Reshaping a minibinder for a ThiS family protein

The target is a ThiS family protein from an unclassified member of the Actinomycetota: MPTSYVRLPAGMAAPGGGREVACHGATVGEVIDEAITVEPRMRARIFREDGRRFAGIFLNGRNINALDGMDTAVSDGDRLSVVPPLSGG

The starting binder is a helical miniprotein of 94 residues: DFWAVADQVDILEVIIEQYENAGKVSPKVLKELQKTLNELNRLLERISAGEVSDKVLEDLLKAAEKGARLFPLFRKNFERIAEATRRLIAEKNQ

In silico complex, binder last:
């Protein structure tokens, strides 16, 4: 099972300190689910109440919307970032 | 409104990663960028924990303004952080 690193939103800190949480999963979706179990505050930064994702998720700097979305496969050492939607402002 | 500042920092960090992956930022510049980003993040962590003082907000603004001066490649991004911080300061003072 790959180990990926999820960067917490600015202003949050990992349980042991630092900005990243080591997570396990085969896809972006699985990795994000584990990150939320570690830091529940991330859920509201990614999903609306109805479960629809509004945040941008970047895998190694590439937006997953240009890949396979939440089904995008991850590899060992991959880095994920959660970013607010890039509005016109 | 605190999240407006944090959002701009998160956006900048992804942009820097994209530039690094494309070879558009030297390791030396990246190291200096990380020092400034670490300062911003530590201040945001204090604000998130409830330390919303004039001193902390002014330090956050100064760090963003320093970033804009030191890193022309990311000047617009640092200016957006500074602008969001100025709005947060204005809101606190009302």
């Amino acid at each position: 099972m790959p180990t990926s690193y999820v960067r917490l939103p600015a202003g949050m800190a990992a349980p042991g300190g630092g900005r990243e949480v080591a997570c396990h999963g085969a896809t972006v979706g699985e990795v994000i689910d584990e990150a939320i179990t570690v830091e529940p505050r991330m859920r509201a930064r990614i999903f609306r109440e109805d479960g629809r994702r509004f945040a941008g998720i970047f895998l190694n700097g590439r937006n997953i919307n240009a890949l396979d979305g939440m089904d995008t496969a991850v590899s060992d050492g991959d880095r994920l970032s959660v970013v607010p939607p890039l509005s016109g402002g | 409104d605190f999240w407006a500042v944090a959002d701009q920092v998160d956006i900048l960090e992804v942009i820097i990663e994209q530039y690094e992956n494309a070879g558009k930022v030297s390791p030396k510049v990246l190291k200096e960028l990380q020092k400034t980003l670490n300062e911003l993040n530590r201040l945001l962590e204090r604000i998130s924990a409830g330390e919303v003082s004039d001193k902390v907000l002014e330090d956050l603004l100064k760090a963003a303004e320093k970033g804009a001066r030191l890193f022309p490649l990311f000047r617009k991004n640092f200016e957006r952080i500074a602008e969001a911080t100025r709005r947060l300061i204005a809101e606190k003072n009302q």

The binder's first helix lies across the target's strands and neighbouring loops, meeting hydrophobic Phe58, Val83, Pro84 and Leu86, and positively charged Arg7 and Arg19. Its second helix passes the target's loop around Ala10 and Gly11. Every structure and binding change we discuss comes from computation, not from the lab. Each step mutates the best binder so far, which we call the template.

We begin with W3L, I11N, E13S and E45R. The binder's Trp3 rests on target Met12 and Arg45, Ile11 on target Pro84 and Leu86, and Glu45 on target Gly11, while Glu13 forms salt bridges with target Arg7 and Arg19. Computed against the template, the outcome is strongly negative for binding. No reliable complex emerges. Giving up hydrophobic contact and charge pairing together is probably too much, though we cannot divide the blame.

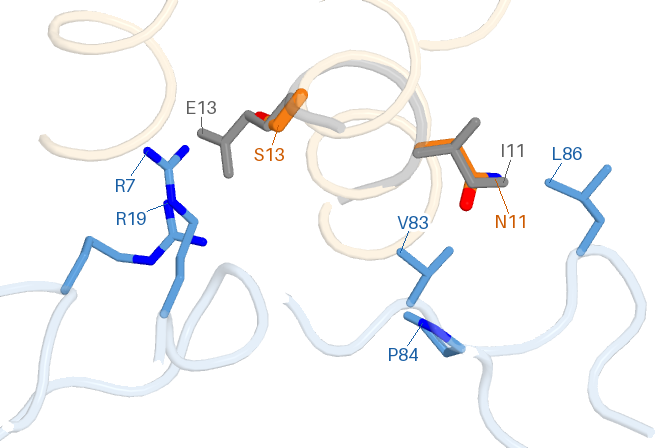
I11N and E13S near target Arg7, Arg19, Val83, Pro84 and Leu86, with old side chains gray, new ones orange and the target's residues blue. Here and below, any dashes link polar atoms that lie close in one sampled model; some don't hold up in repeat predictions, and the text doesn't count them.

Next come A6G and R42E. The binder's Ala6 leans on target Ala10, and Arg42 has no lasting partner. The variant is predicted to bind about as well, so the template stays. Gly6 only grazes the target and Glu42 finds no partner, suggesting that the alanine's methyl group contributes little.

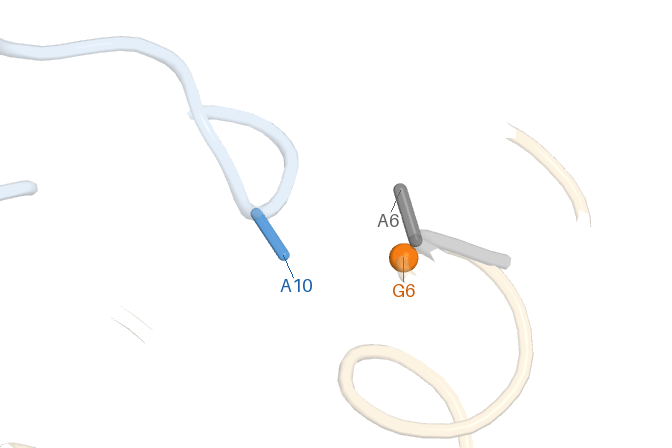
A6G beside target Ala10.

Now consider F2Y, A4S, I11A and R69K. Of the old residues, only Ile11 makes substantial contact, on target Pro84 and Leu86. Relative to the template, this is a poorer binder in the prediction. Ala11 just reaches target Val83, and the other new residues have no steady contact. The likeliest explanation is that alanine is too short to cover this hydrophobic patch.

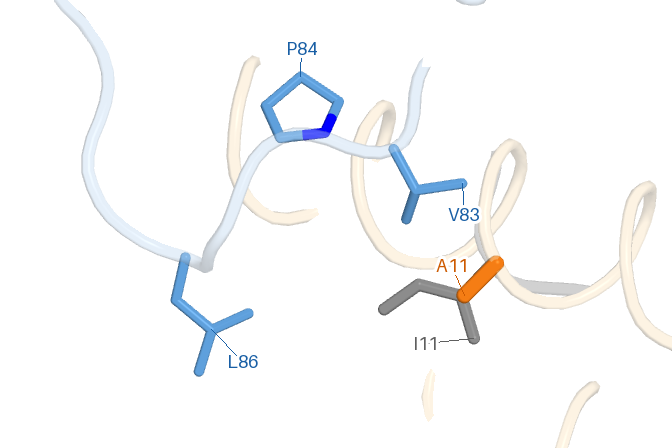
I11A with target Val83, Pro84 and Leu86.

The following step combines F2W, D7S, D10L and E13K. The binder's Phe2 brushes target Gly11, and Asp7 pairs with target Arg45 beside Pro84. Asp10 sits on target Pro9 and hydrogen bonds to the backbone of target Ala10, and like Glu13 it pairs with target Arg19. In this binder, the mutations sharply reduce predicted binding. The complex cannot be placed with confidence, plausibly because the acids facing the target's arginines are gone and a repelling lysine has arrived.

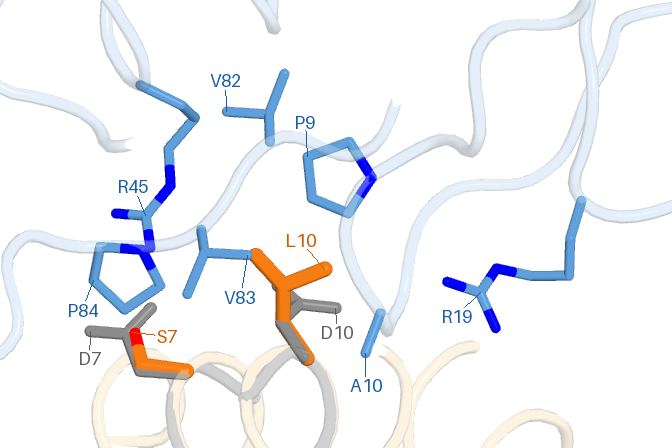
D10L and D7S, with the variant laid onto the earlier pose, near target Pro9, Ala10, Arg19, Arg45 and Pro84.

Then we have A6F, V14W and N41D. The binder's Ala6 touches target Ala10, Val14 nestles against target Phe58 and Val83, and Asn41 hydrogen bonds to target Arg19. With these mutations present, the binder's hold is expected to loosen. Phe6 adds contact with target Gly11, Asp41 makes a salt bridge with target Arg19, and Trp14 keeps the valine's partners. But the binder's Glu17 and Gln18 lose contacts at the target's Asn60–Gly61 loop, so the bulky tryptophan may be propping the helix away.

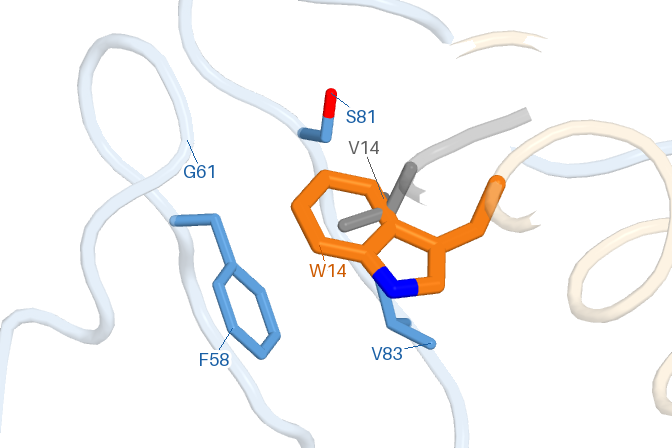
V14W against target Phe58, Gly61, Ser81 and Val83.

Take D10V, I11H, N41V and S48M. The binder's Asp10 and Asn41 both engage target Arg19, Ile11 covers the hydrophobic patch, and Ser48 skims target Gly11 and Arg41. Against the template, the computed effect on binding is heavily negative. There is no dependable pose to inspect, but valine cannot reproduce the aspartate's polar bonds, and histidine probably suits the patch poorly.

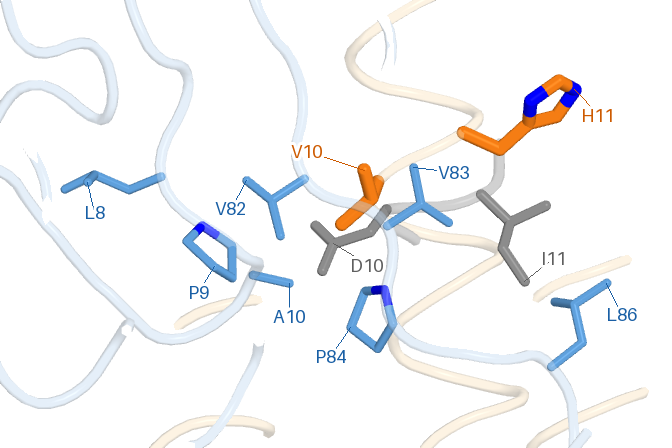
D10V and I11H near target Pro9, Ala10, Val83, Pro84 and Leu86.

We turn to V14F, E45D and S48N. The binder's Val14 lies on target Phe58 and Val83, while Glu45 and, faintly, Ser48 meet target Gly11. This variant is predicted to bind worse. Asp45 makes only glancing contact, though Asn48 gains hydrogen bonds to target Gly11 and Arg41. Phe14 keeps the valine's partners, yet the same contacts at the target's Asn60–Gly61 loop disappear as with tryptophan. That repetition suggests there is too little room for a ring.

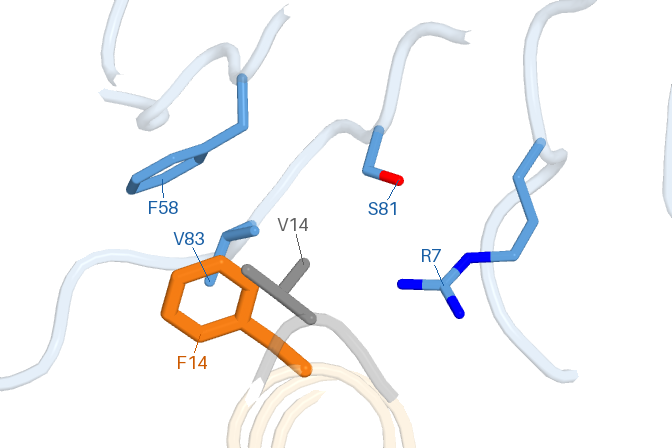
V14F among target Arg7, Phe58, Ser81 and Val83.

Our next pair is I11H and L44H, replacing the isoleucine on target Pro84 and Leu86 and a leucine at the edge of target Ala10 and Gly11. Relative to the template, they make a far poorer predicted binder. No convincing complex forms. Both swap a hydrocarbon for a polar ring, which may hurt the interface or the binder's own fold.

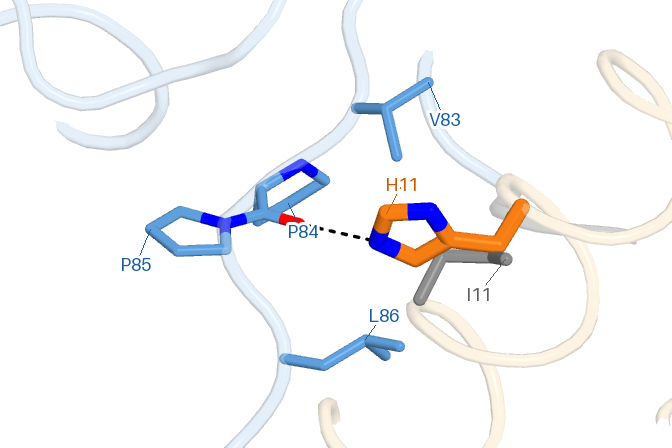
I11H beside target Val83, Pro84, Pro85 and Leu86.

Now come N21R, E45L and R80K. The binder's Asn21 hydrogen bonds to the backbone of target Asn60, Glu45 rests on target Gly11, and Arg80 has no partner. These mutations leave predicted binding essentially unaltered, and we keep the template. Leu45 spreads over target Gly11, Met12 and Ala13. Arg21 still bonds to target Asn60 but approaches the like charge of target Arg79, so gains and costs may cancel.

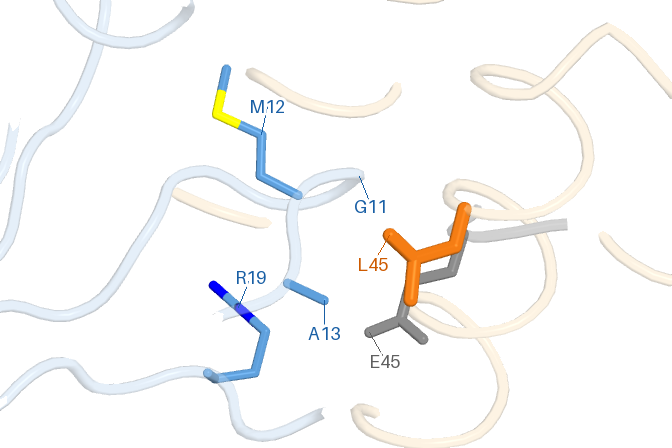
E45L with target Gly11, Met12, Ala13 and Arg19.

A6P and S48E follow, at residues that touch target Ala10 and, lightly, target Gly11 and Arg41. With both present, the binder's grip is expected to hold steady, and neither is carried forward. Pro6 keeps the alanine's contact, and Glu48 settles on target Gly11. Proline is probably tolerated because it falls near the start of the helix.

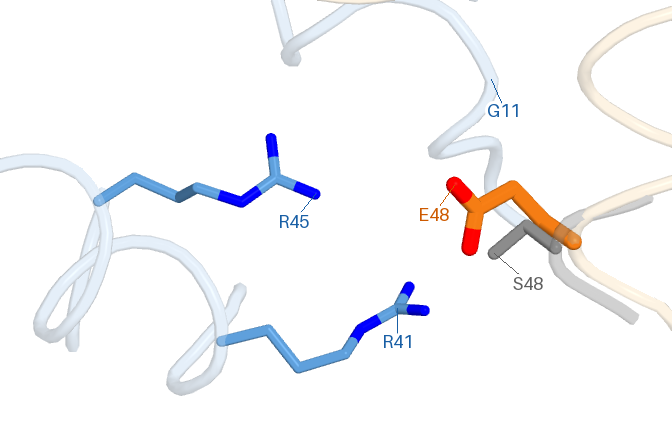
S48E near target Gly11, Arg41 and Arg45.

Here A6G and R42E return alongside N41A, which removes the asparagine's hydrogen bond to target Arg19. Computed against the template, the outcome is positive for binding, and all three enter the new template. Gly6 and Glu42 again make little or no contact, and Ala41 just grazes target Gly11 and Arg19. Since the first two were neutral together, N41A appears to make the difference. Perhaps a small side chain leaves more room for that arginine, which the first helix already engages.

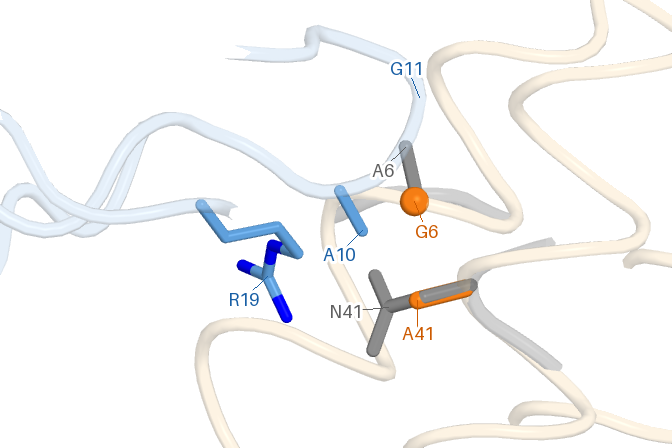
N41A and A6G with target Ala10, Gly11 and Arg19.

From there we test W3D, G6F, E13Q and A41D. The binder's Trp3 lies on target Gly11, Met12 and Arg45, Glu13 pairs with target Arg7 and Arg19, and Gly6 and Ala41 make only light contact. The variant is modelled to bind much worse. Asp3 loses touch with the target, and Gln13 rests on target Arg7 without any salt bridge. Phe6 reaches the target's loop and Asp41 pairs with target Arg19, but these apparently cannot compensate.

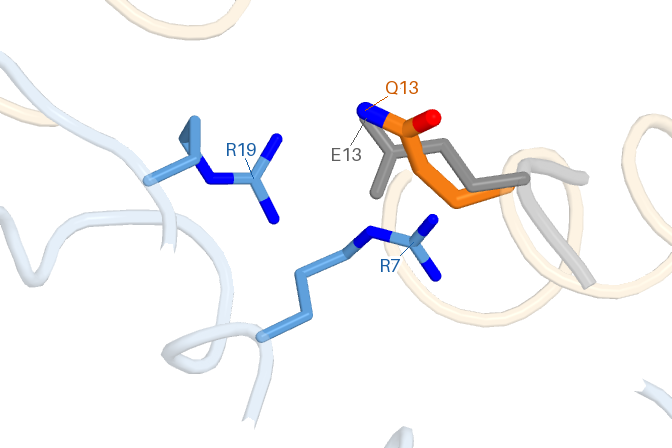
E13Q facing target Arg7 and Arg19.

Next are I11R, Y19V and D59A. The binder's Ile11 now rests on target Leu86, and the other two have no steady contact. Relative to the template, the prediction is a much poorer binder. Arg11 stretches along the patch and hydrogen bonds to the backbone of target Pro84 and Pro85, while Ala59 grazes target Arg19. The whole pose shifts, however, and the binder's Glu17 and Glu45 lose contacts. Accommodating a long, charged side chain here may disturb the rest of the fit.

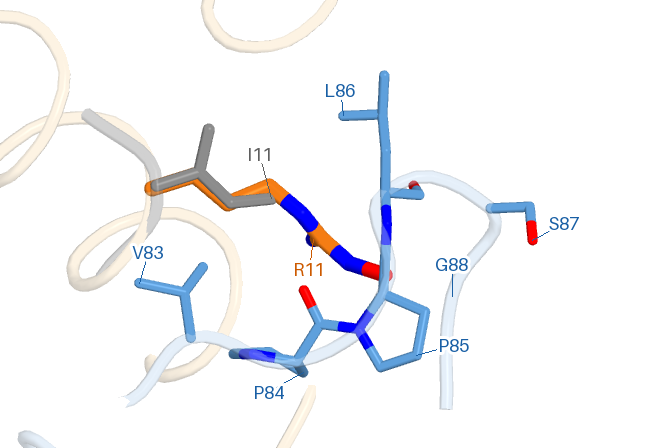
I11R along the target stretch from Val83 to Gly88.

Consider W3L, V5I and N38A, where only the tryptophan touches the target, at Gly11, Met12 and Arg45. In this binder, the set reduces predicted binding. Leu3 hardly reaches target Arg45, and Ile5 and Ala38 find no partners. Losing the tryptophan's broad surface is the likely cost.

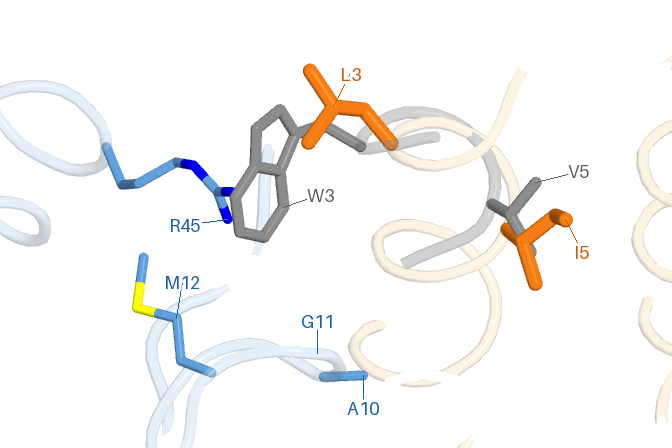
W3L and V5I near target Ala10, Gly11, Met12 and Arg45.

F2N and A4T flank that tryptophan, where Phe2 brushes target Gly11 and Ala4 has no partner. With them in place, the binder's hold is predicted to tighten, and both join the template. Neither new residue touches the target steadily. Instead, the binder's Trp3 moves from target Met12 and Arg45 to target Pro84 and Leu86, and Ile11 regains target Pro84. The benefit may be indirect, through a repositioned N-terminal loop.

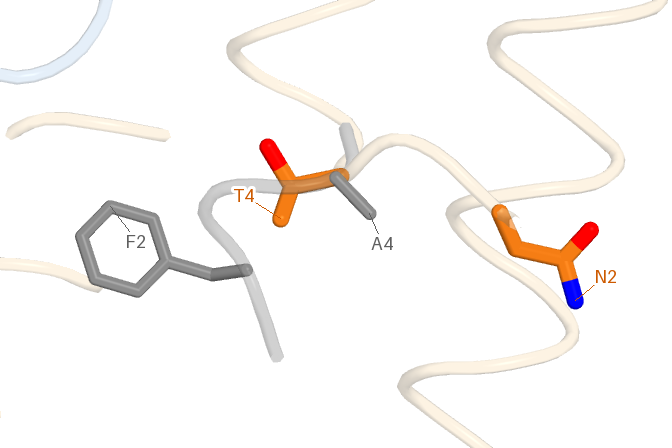
F2N and A4T, with the old binder laid onto the new pose and no target residue close enough to draw.

We move to V14M and E17D. The binder's Val14 sits on target Phe58, and Glu17 on target Asn60 and Gly61. The computed comparison with the template is negative for binding. Met14 also reaches target Val83, but the binder's Ile11 loses that contact. Asp17 leaves the loop for a salt bridge with target Arg7. Crowding by methionine, the aspartate's shorter reach, or both could be responsible.

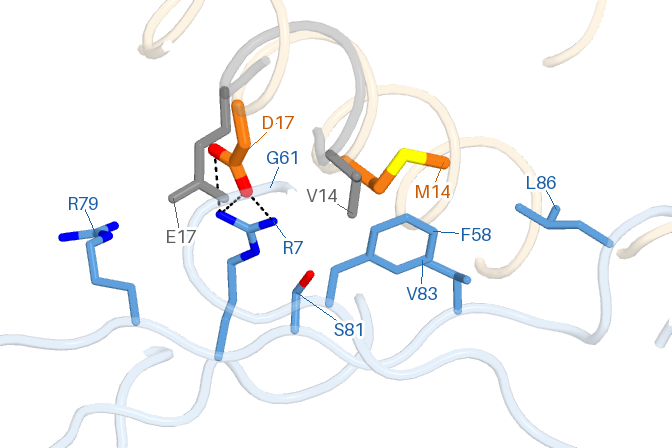
V14M and E17D with target Arg7, Phe58, Gly61, Arg79 and Val83.

Now take D1S, K35A, L44Y and S53T. Among the old residues only Leu44 meets the target, faintly, at Ala10 and Gly11. This variant is predicted to bind better, and it becomes the template. Tyr44 lies firmly against those same residues, while the binder's Arg46 and Ala49 gain target Pro15 and Ser48 settles on target Gly11. A flat ring suits the exposed backbone of a small-residue loop, making tyrosine a plausible contributor, although it is not tested alone.

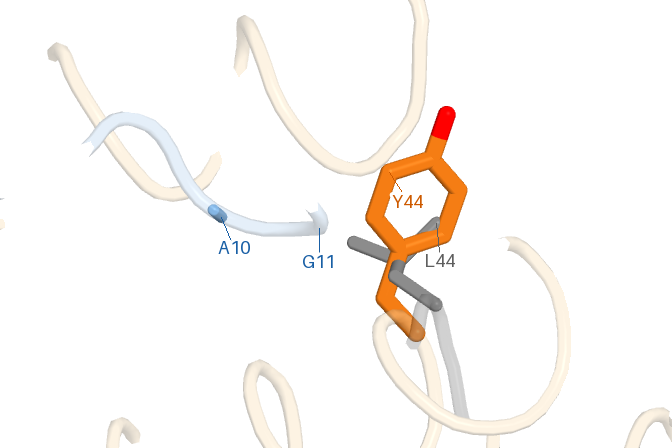
L44Y over target Ala10 and Gly11.

Y44R and A49M replace that tyrosine and the alanine on target Pro15. Relative to the template, they give a far poorer predicted binder. No trustworthy pose remains. Arginine brings positive charge to an arginine-rich surface, and methionine may crowd the proline, but the effects cannot be separated.

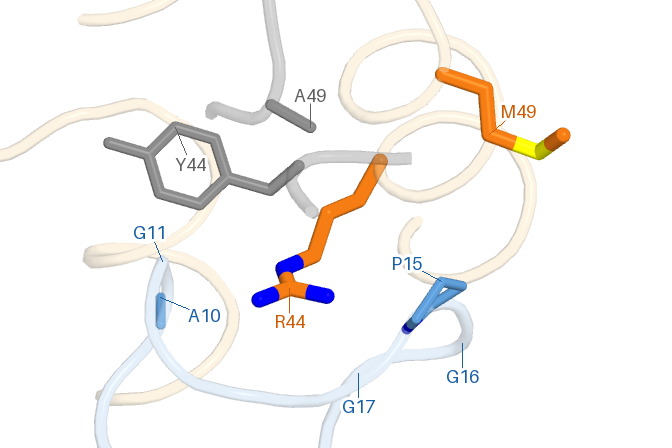
Y44R and A49M near target Ala10, Gly11, Pro15, Gly16 and Gly17.

The best design overall therefore carries D1S, F2N, A4T, A6G, K35A, N41A, R42E, L44Y and S53T. Its modelled interface is confident, and it is predicted to bind far better than the start.

Its sequence is: SNWTVGDQVDILEVIIEQYENAGKVSPKVLKELQATLNELAELYERISAGEVTDKVLEDLLKAAEKGARLFPLFRKNFERIAEATRRLIAEKNQ

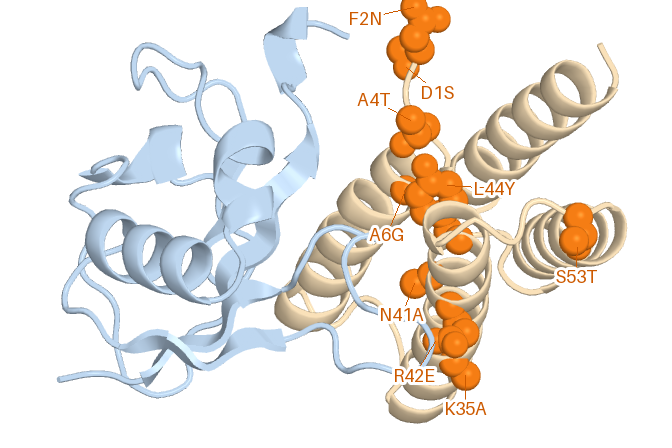
The final complex, with the target pale blue, the binder pale orange and side chains that differ from the start as orange spheres.

So what does this target want? On the binder's first helix, the predictions favor acidic Asp10 and Glu13 facing target Arg19 and Arg7, hydrophobic Ile11 on target Val83 and Leu86, and compact Val14 on target Phe58. They favor keeping Glu17 and Gln18 at the target's Asn60–Gly61 loop, and a large aromatic at binder position 3 beside target Pro84. On the second helix, they favor alanine at position 41, tyrosine at 44 over target Ala10 and Gly11, and a small residue at 49 against target Pro15.

Binder positions 6, 21, 45 and 48 look more forgiving. Judging from mutations made mostly in groups, the predictions argue against removing the first helix's acids, putting a small, polar or charged residue at 11, enlarging 14, or placing histidine or arginine at 44. An added hydrogen bond or salt bridge seems to be worth little if it unseats the rest of the interface.